# Mutations in a minibinder against a DUF3168 domain-containing protein

The binder covered a surface of strands and adjoining loops on its target, a DUF3168 domain-containing protein from Alcaligenaceae. This surface mixed aromatic and aliphatic side chains with polar and charged ones. All structures and effects on binding described here came from computational prediction, not from experiment.

Target sequence: MKTRVQLYVEGVRAALRAAPGFPAKVEDSPVRAHTFVQDRVITVQPGSETVTEGATPRVNRVREIHLLVHTAGDNGLDLSESIFGAAHPIVMSFSGPGLVQVQELRTDEPRYANGDLERQVITKRYLFYYQTADDSLSE

Starting binder, 82 residues: SNAPEPLTRRQRRDAEEVLRIAGDRDAELIRLVREMISKPMTKLEQTSAVMDIIAAVKESDAFSPADKREMREYLRRILRSI

In silico complex, binder last:
């Protein structure tokens, strides 16, 4: 049985893959994305979560969901902007069971893998506000 | 900041629109919204209060689907602004 967060992560990956002309490969594995030979890769990964107690038997949760864009070459940062431009409306319109709202949080400073300035990783963080039962991450 | 703060003027205006739509048709929903308006809360408490009110709107039998959509839109606007 999949947790709600796993459904959201898989759902976002699927929505990006389904978008016509999406300008990056959607890679499930952060390991393959890190060691890739391609210059346009996006991964979707869960981040931290804040749990808030509600007045009901439900639990209110705010989960970071991270989009990591991997690019290479002199124009890598410009390519990252194009990839995020295509991804952002897809993420912001995403829906799923128990999902209350999606909100943009921040974009991190570019990181350069192993000191290689020709390979860049930029992370954009979203907040997924969602609810579960007290004793379940799936319901 | 972790300090309790009242809703902003815009947030309060949106919360009052929820009350206008609700009228007197669901006492628990009205209580939750009024508590959020009147009580200073931390940002985390405000987030939780709005999420609980959204759930109460969804579960209520007192409103049309159109009224529920309108209330949820105001509530989502508050949530985005926290």
């Amino acid at each position: 049985m999949k947790t709600r967060v796993q459904l959201y992560v898989e759902g976002v990956r699927a929505a990006l893959r389904a978008a016509p002309g999406f300008p990056a490969k959607v890679e499930d594995s952060p390991v393959r994305a890190h060691t890739f030979v391609q210059d346009r890769v996006i991964t979707v990964q869960p981040g931290s979560e804040t749990v808030t107690e509600g007045a009901t038997p439900r639990v209110n949760r705010v989960r970071e969901i991270h989009l990591l864009v991997h690019t290479a070459g002199d124009n890598g940062l410009d390519l990252s902007e194009s990839i995020f431009g295509a991804a952002h409306p897809i993420v912001m319109s995403f829906s799923g069971p128990g999902l209350v709202q999606v909100q943009e949080l921040r974009t991190d400073e570019p990181r350069y893998a192993n000191g290689d300035l020709e390979r860049q990783v930029i992370t954009k963080r979203y907040l997924f506000y969602y609810q579960t039962a007290d004793d379940s991450l799936s319901e | 900041s972790n300090a309790p703060e009242p809703l902003t003027r815009r947030q309060r205006r949106d919360a009052e629109e929820v009350l206008r739509i609700a009228g007197d048709r669901d006492a628990e929903l009205i209580r939750l919204v009024r508590e959020m308006i009147s009580k200073p809360m931390t940002k985390l408490e405000q987030t939780s209060a709005v999420m609980d009110i959204i759930a109460a709107v969804k579960e209520s039998d007192a409103f049309s689907p159109a009224d529920k959509r309108e209330m949820r839109e105001y509530l989502r606007r508050i949530l985005r602004s926290i």

The binder met the target through helices 3 and 4. In each round, a script mutated the best design so far, and the variant was compared with that design. Mutated positions always belong to the binder.

## Round 1: Ser48 to Pro, Met51 to Arg, Glu59 to Lys, Arg76 to Leu

In helix 3, Ser48 hydrogen-bonded to target Asn60 and the Glu53 backbone, Met51 packed against target Asn60, Tyr129 and Tyr130, and Glu59 formed a salt bridge with target Arg58. Arg76, in helix 4, bonded to the target's Val100 backbone and lay against Gln101.

The predicted verdict was greatly reduced binding. No reliable complex emerged. Proline in a helix, charge at a packed position and lysine facing arginine were all plausible causes.

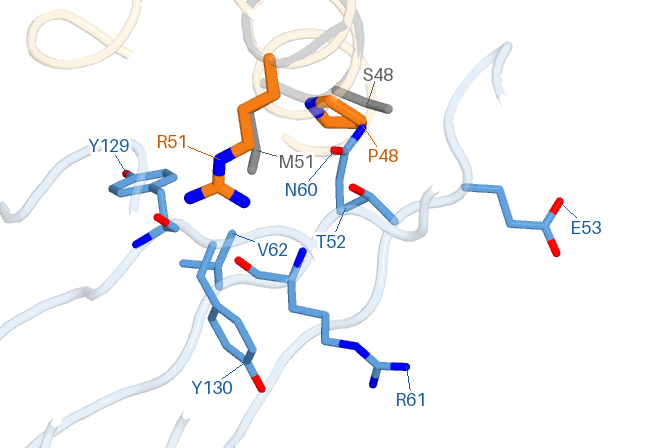
Met51 to Arg and Ser48 to Pro, overlaid on the earlier pose near target Glu53, Asn60, Tyr129 and Tyr130, with old side chains gray, new ones orange and target residues blue. In every panel, a dashed line is a polar contact in that particular model; the text counts only contacts that most of the models share.

## Round 2: Ser48 to Gly, Asp52 to Glu

Both helix 3 residues hydrogen-bonded to target Asn60. Ser48 also bonded to the target backbone at Glu53, and Asp52 at Ala55.

The predicted effect was weaker binding. Gly48 only grazed the target. Glu52 kept the Asn60 bond and formed a salt bridge with target Arg58, while binder Thr47 gained packing on target Thr52. Lost hydrogen bonds may have outweighed these gains, as may a new approach of binder Glu45 to the like-charged target Glu53.

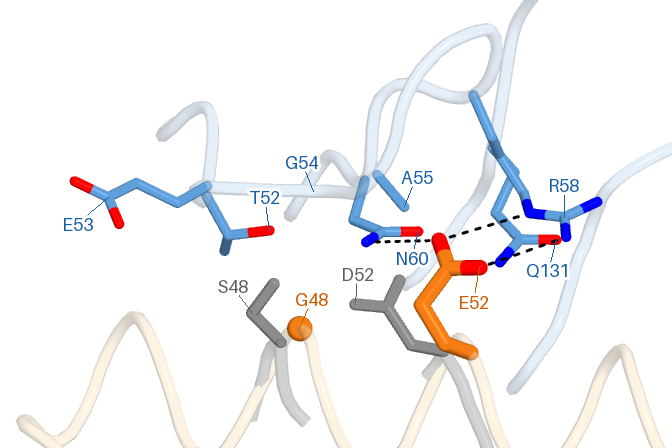
Asp52 to Glu and Ser48 to Gly near target Glu53, Ala55, Arg58 and Asn60.

## Round 3: Asp52 to His

This mutation placed a ring where Asp52 had bonded to target Asn60 and the Ala55 backbone.

It was a large predicted loss for binding, and the binder could not be placed with confidence. Histidine was probably too bulky, or the wrong shape, to reproduce those bonds.

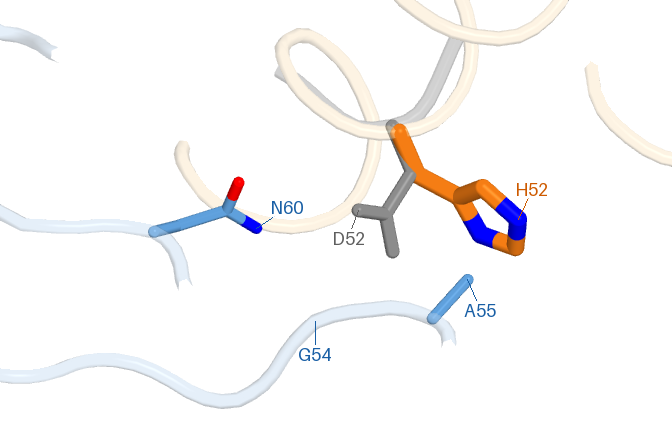
Asp52 to His beside target Gly54, Ala55 and Asn60.

## Round 4: Ala3 to Glu

Ala3 lay in a loop near the binder's N-terminus, with no persistent target contact.

Grafting glutamate onto the best design so far left its modelled grip essentially unchanged. Glu3 also stayed clear of the target, which probably explained the indifference. The starting design was retained.

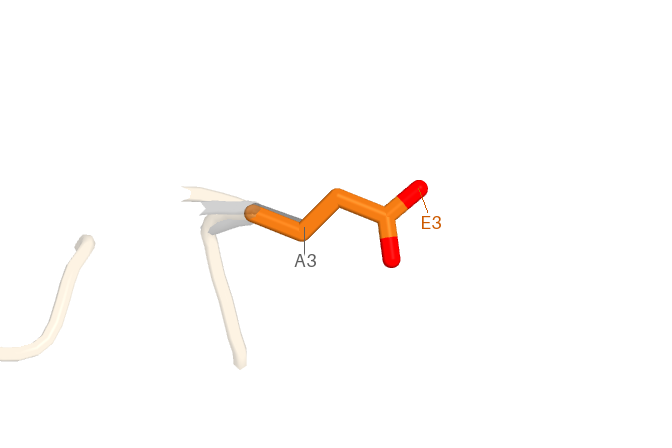
Ala3 to Glu, with the old binder overlaid on the new pose and no target residue close enough to draw.

## Round 5: Leu44 to Tyr, Met51 to Leu, Asp52 to Val, Glu59 to Tyr

All four sat in helix 3. On the target, Leu44 packed against Thr52, Met51 against Asn60, Tyr129 and Tyr130, Asp52 bonded to Ala55 and Asn60, and Glu59 paired with Arg58.

The mutations were predicted to render the binder far less potent at binding, and no dependable pose was found. Valine could not supply the aspartate's hydrogen bonds, nor tyrosine the salt bridge, but individual effects were not separable.

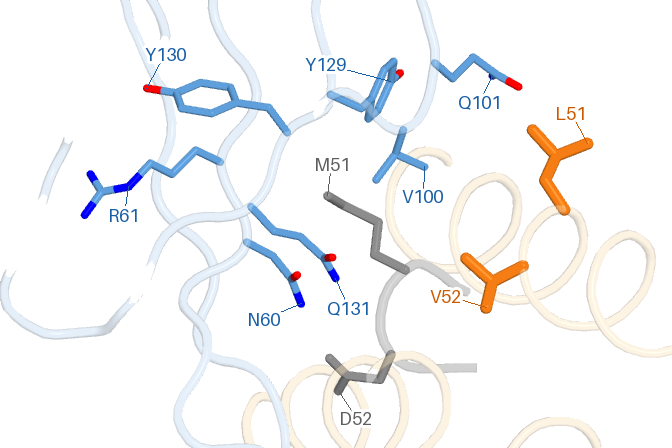
Met51 to Leu and Asp52 to Val, overlaid on the earlier pose near target Asn60, Tyr129 and Tyr130.

## Round 6: Leu44 to Val, Met51 to Arg, Ile54 to Glu, Leu79 to Phe

Each original residue made packing contacts: Leu44 with target Thr52, Met51 with Asn60, Tyr129 and Tyr130, Ile54 (helix 3) with Val100, and Leu79 (helix 4) with Gln101 and Tyr129.

In the model, binding was severely impaired, and the arrangement of the complex was uncertain. Burying charges at 51 and 54 may have been costly, although the size changes at 44 and 79 could also have contributed.

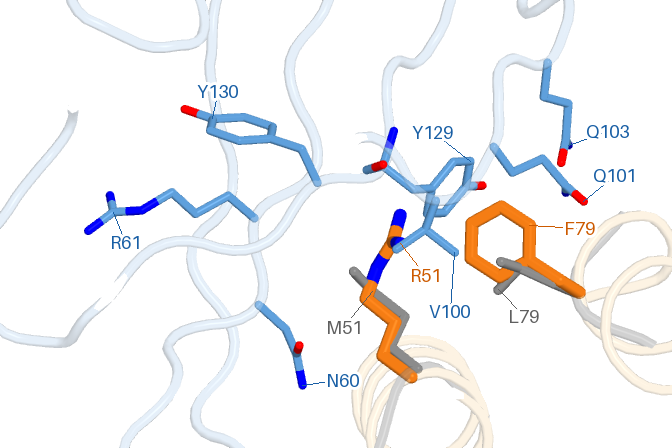
Met51 to Arg and Leu79 to Phe, overlaid on the earlier pose near target Asn60, Gln101, Tyr129 and Tyr130.

## Round 7: Ala3 to Glu, Ile21 to Val, Leu29 to Ile, Arg72 to Leu

These positions lay in the N-terminal loop and helices 1, 2 and 4, respectively. None touched the target consistently.

The computed verdict was improved binding, and all four mutations were carried forward. The new residues also stayed off the target, and Leu44 lost its packing on target Thr52, so contacts did not explain the gain. Glu3 had been neutral alone, suggesting a role for the others, perhaps through the binder's own fold.

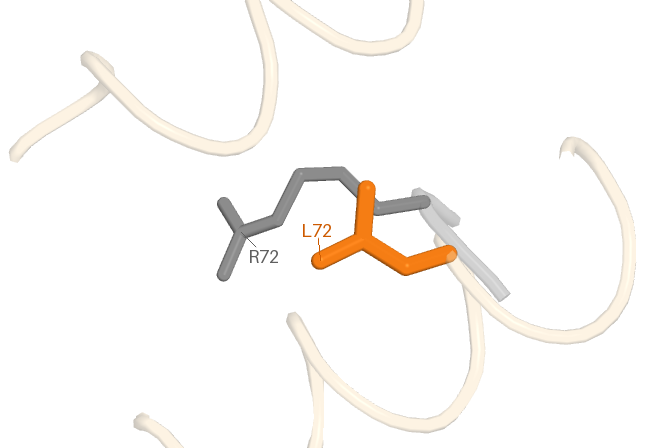
Arg72 to Leu, with no target residue close enough to draw.

## Round 8: Lys39 to Arg, Glu73 to Ser

Neither Lys39, in a loop, nor Glu73, in helix 4, had a lasting target contact.

The expected effect was stronger binding, and both mutations were kept. Neither new residue engaged the target, and binder Arg80 ceased to pack against target Gln103. The interface offered no explanation for the improvement.

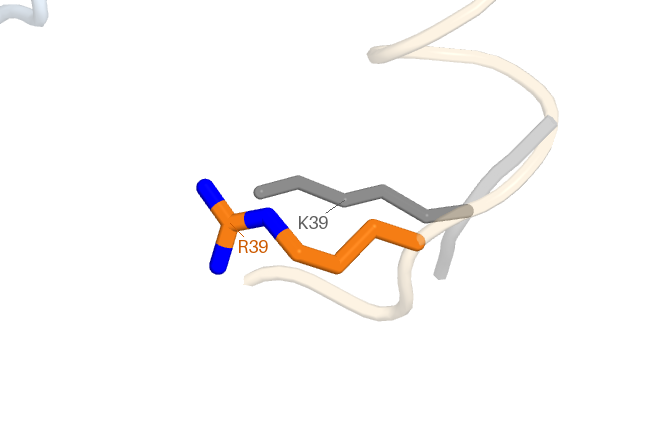
Lys39 to Arg, with no target residue within drawing range.

## Round 9: Leu44 to Gln

Leu44 rested on target Thr52 in this comparison, although that contact came and went between models.

The mutation was a predicted loss for binding. Gln44 only brushed target Val51 and Thr52, while binder Arg80 regained its packing on target Gln103. The polar amide probably covered the threonine less well than leucine had.

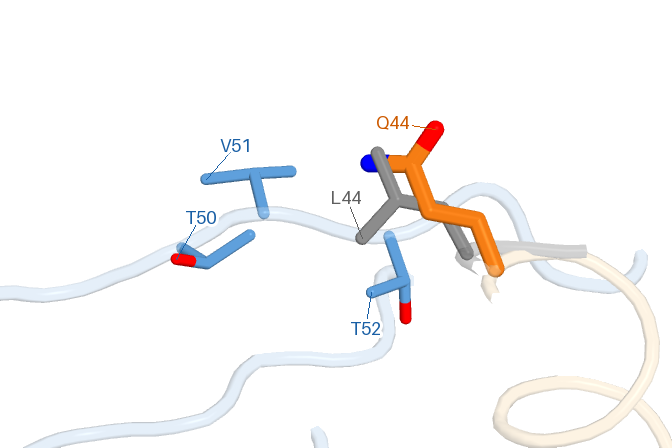
Leu44 to Gln beside target Thr50, Val51 and Thr52.

## Round 10: Leu44 to Ala, Asp52 to Glu, Arg76 to Ala, Leu79 to Phe

Leu44 lay against target Thr52, and Asp52 now bonded to target Asn60 and Gln131. Arg76 and Leu79 both packed on target Gln101, with Leu79 also reaching Tyr129.

Grafting in these mutations greatly loosened the predicted grip, leaving no trustworthy pose. The alanines presumably removed packing surface, while glutamate and phenylalanine demanded more room.

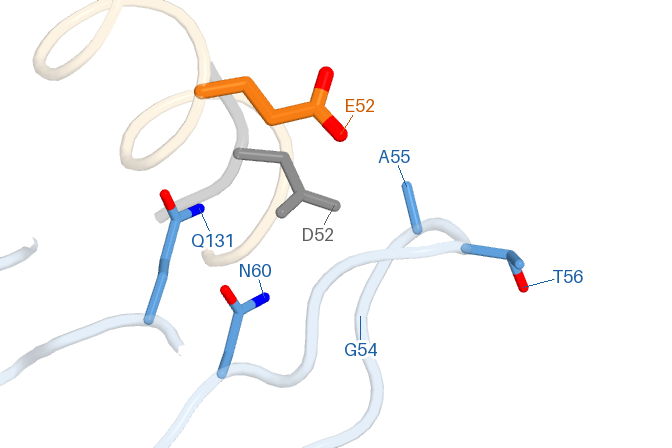
Asp52 to Glu near target Thr56, Asn60 and Gln131.

## Round 11: Asp52 to Arg, Ile54 to Lys

Asp52 hydrogen-bonded to target Asn60 and Gln131, and Ile54 packed against target Val100.

According to the model, the pair rendered the binder much less potent at binding. Its position was unresolved. Arginine may have been too long for the polar site and too close to target Arg58, while lysine brought charge beside a nonpolar valine.

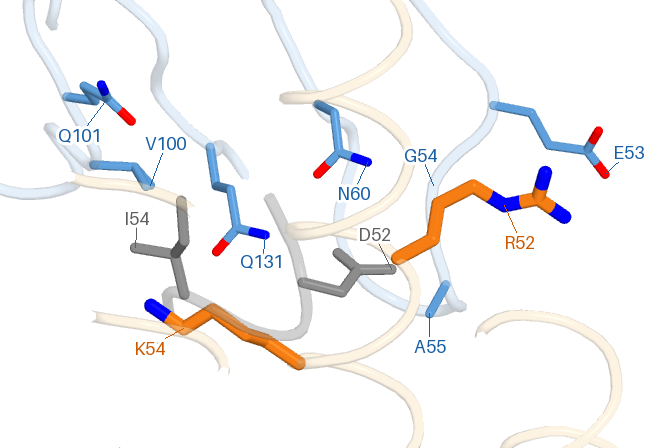
Asp52 to Arg and Ile54 to Lys near target Asn60, Val100 and Gln131.

## Round 12: Ile54 to Met

This mutation exchanged the branched side chain on target Val100 for a longer, flexible one.

Predicted binding was improved, and Met54 was carried forward. It packed against both Val100 and Gln101 of the target, while binder Met51 gave up a contact with Val100. Methionine's reach probably allowed wider coverage without adding charge.

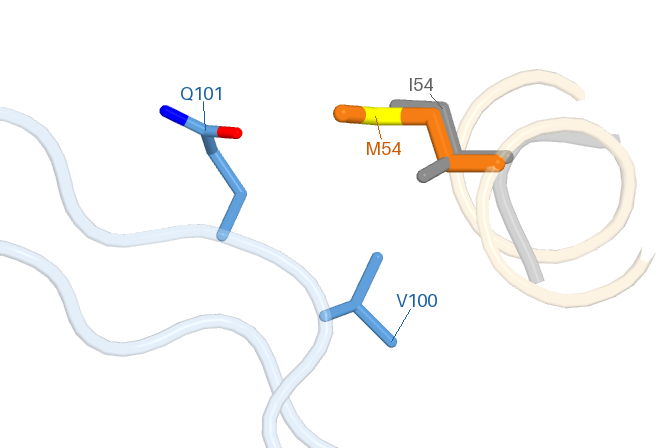
Ile54 to Met beside target Val100 and Gln101.

## Round 13: Glu16 to Leu, Glu28 to Met, Arg69 to Lys, Arg80 to Ala

Glu16 (helix 1), Glu28 (helix 2) and Arg69 (helix 4) made no regular target contact. Arg80, in helix 4, skimmed target Gln103.

The modelled verdict was essentially unchanged binding, and the mutations were not kept. Ala80 likewise skimmed Gln103 and the others remained off the target, suggesting that the interface depended little on these side chains.

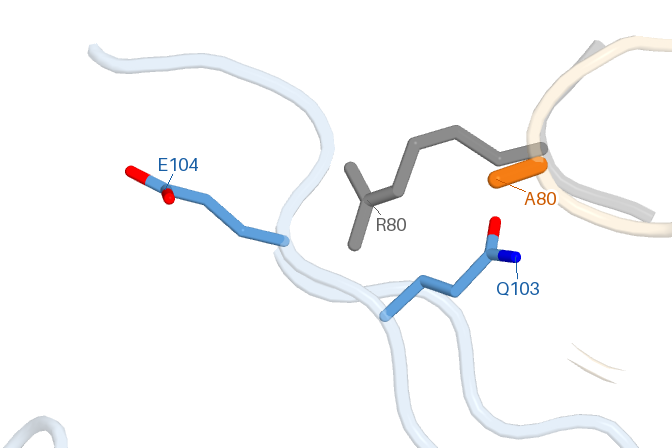
Arg80 to Ala near target Gln103 and Glu104.

## Round 14: Met54 to Tyr, Glu59 to Met, Arg76 to Thr, Leu79 to Tyr

Met54, Arg76 and Leu79 all packed on target Gln101, with Met54 also covering Val100 and Leu79 touching Tyr129. Glu59 paired with target Arg58.

The computed effect was much weaker binding, and no convincing complex was obtained. The variant removed the salt bridge's acid and rebuilt the surface facing Gln101, where two rings may have been hard to accommodate.

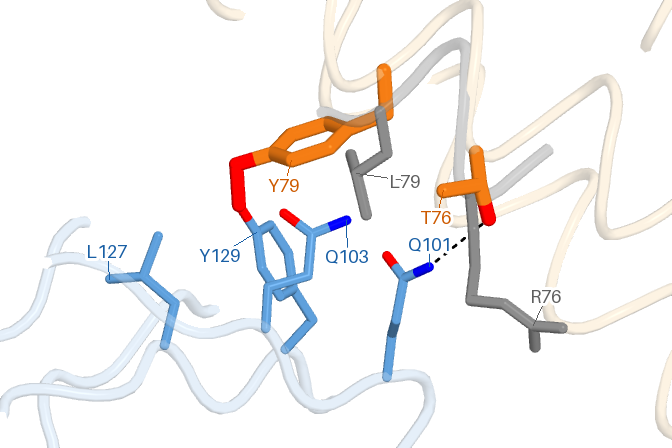
Leu79 to Tyr and Arg76 to Thr near target Gln101, Gln103, Leu127 and Tyr129.

## Round 15: Leu79 to Phe

Phenylalanine was now introduced alone where Leu79 met target Gln101 and Tyr129.

It was a large computed loss for binding. Phe79 kept both contacts and added target Gln103, and binder Met51 again touched target Val100, so lost contacts were not the explanation. The rigid ring may have fitted poorly, which could also have contributed in rounds 6 and 10.

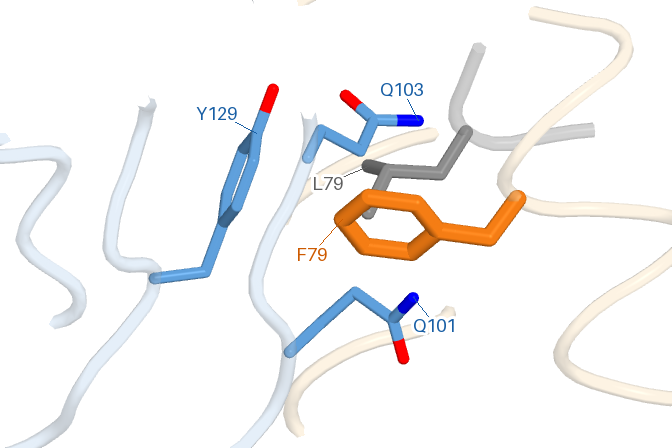
Leu79 to Phe beside target Gln101, Gln103 and Tyr129.

## Round 16: Leu79 to Gln

Here the leucine against target Gln101 and Tyr129 became a polar residue of similar size.

Grafting in glutamine loosened the predicted grip, though less than phenylalanine had. Gln79 packed on Tyr129 but no longer on Gln101. Together, the two single mutations suggested that the site preferred a medium-sized aliphatic side chain.

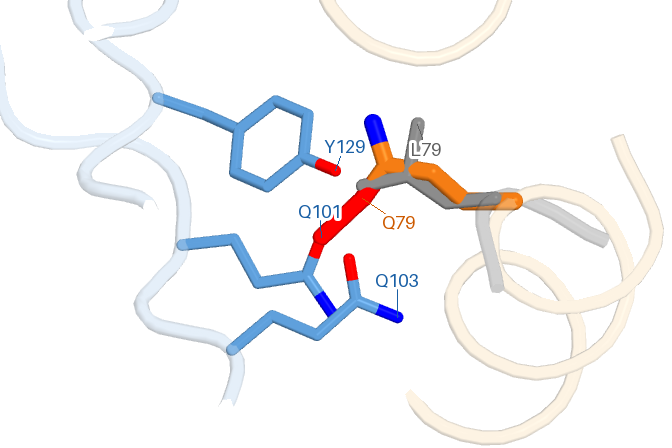
Leu79 to Gln beside target Gln101, Gln103 and Tyr129.

## Round 17: Asp52 to Asn

Asp52 packed against target Thr56 and hydrogen-bonded to Asn60 and Gln131.

Asparagine was predicted to leave the binder about equally potent at binding, and Asp52 was retained. Asn52 preserved the hydrogen bonds but not the Thr56 contact, while binder Thr47 gained packing on target Thr52. Size and hydrogen bonding thus appeared to matter more here than charge.

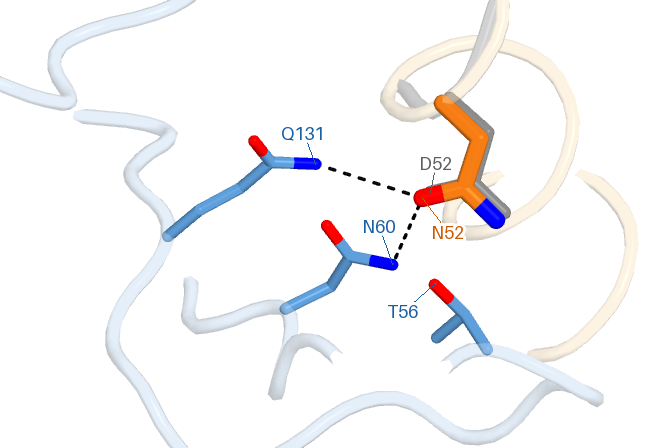
Asp52 to Asn beside target Thr56, Asn60 and Gln131.

## The resulting design

The overall best was the round 12 design. It carried Ala3 to Glu, Ile21 to Val, Leu29 to Ile, Lys39 to Arg, Ile54 to Met, Arg72 to Leu and Glu73 to Ser. Its interface was modelled with confidence, and its predicted binding far exceeded that of the starting design.

Final binder: SNEPEPLTRRQRRDAEEVLRVAGDRDAEIIRLVREMISRPMTKLEQTSAVMDIMAAVKESDAFSPADKREMLSYLRRILRSI

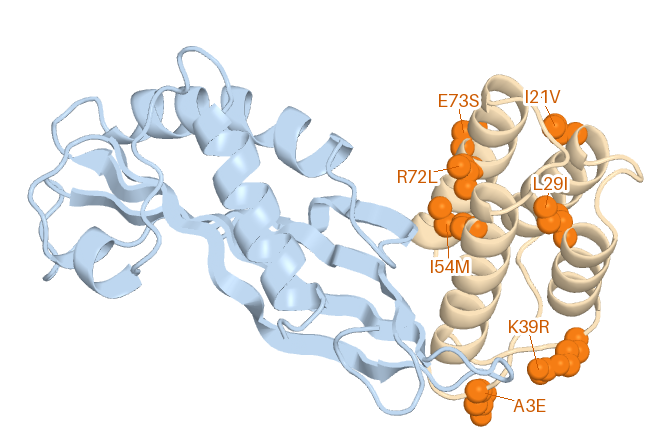
The final complex, with the target pale blue, the binder pale orange and side chains that differ from the start as orange spheres.

## What the predictions favored

Against the target's Val100, Gln101, Tyr129 and Tyr130, the predictions favored nonpolar, nonaromatic side chains. Methionine outperformed isoleucine at binder position 54, and leucine outperformed glutamine and especially phenylalanine at 79. Binder Met51, Thr47 and Arg76 completed this packing, and binder Lys58 bonded to the target backbone at Leu99 and Val100. Leucine was also preferred to glutamine at 44, near target Thr52.

Around target Asn60 and Gln131, the models favored short hydrogen-bonding residues: aspartate or asparagine at binder position 52, alongside Ser48. Binder Glu59 supplied an acid for target Arg58. Ser48, Met51, Glu59 and Arg76 were changed only in combinations, so their individual importance remained uncertain.

The predictions argued against histidine at 52 and phenylalanine at 79 and, less directly, against other large residues at 52 or charges at 51 and 54. Every variant that changed four interface positions at once fared far worse, whereas two sets of mutations away from the interface improved predicted binding for reasons the contacts did not reveal.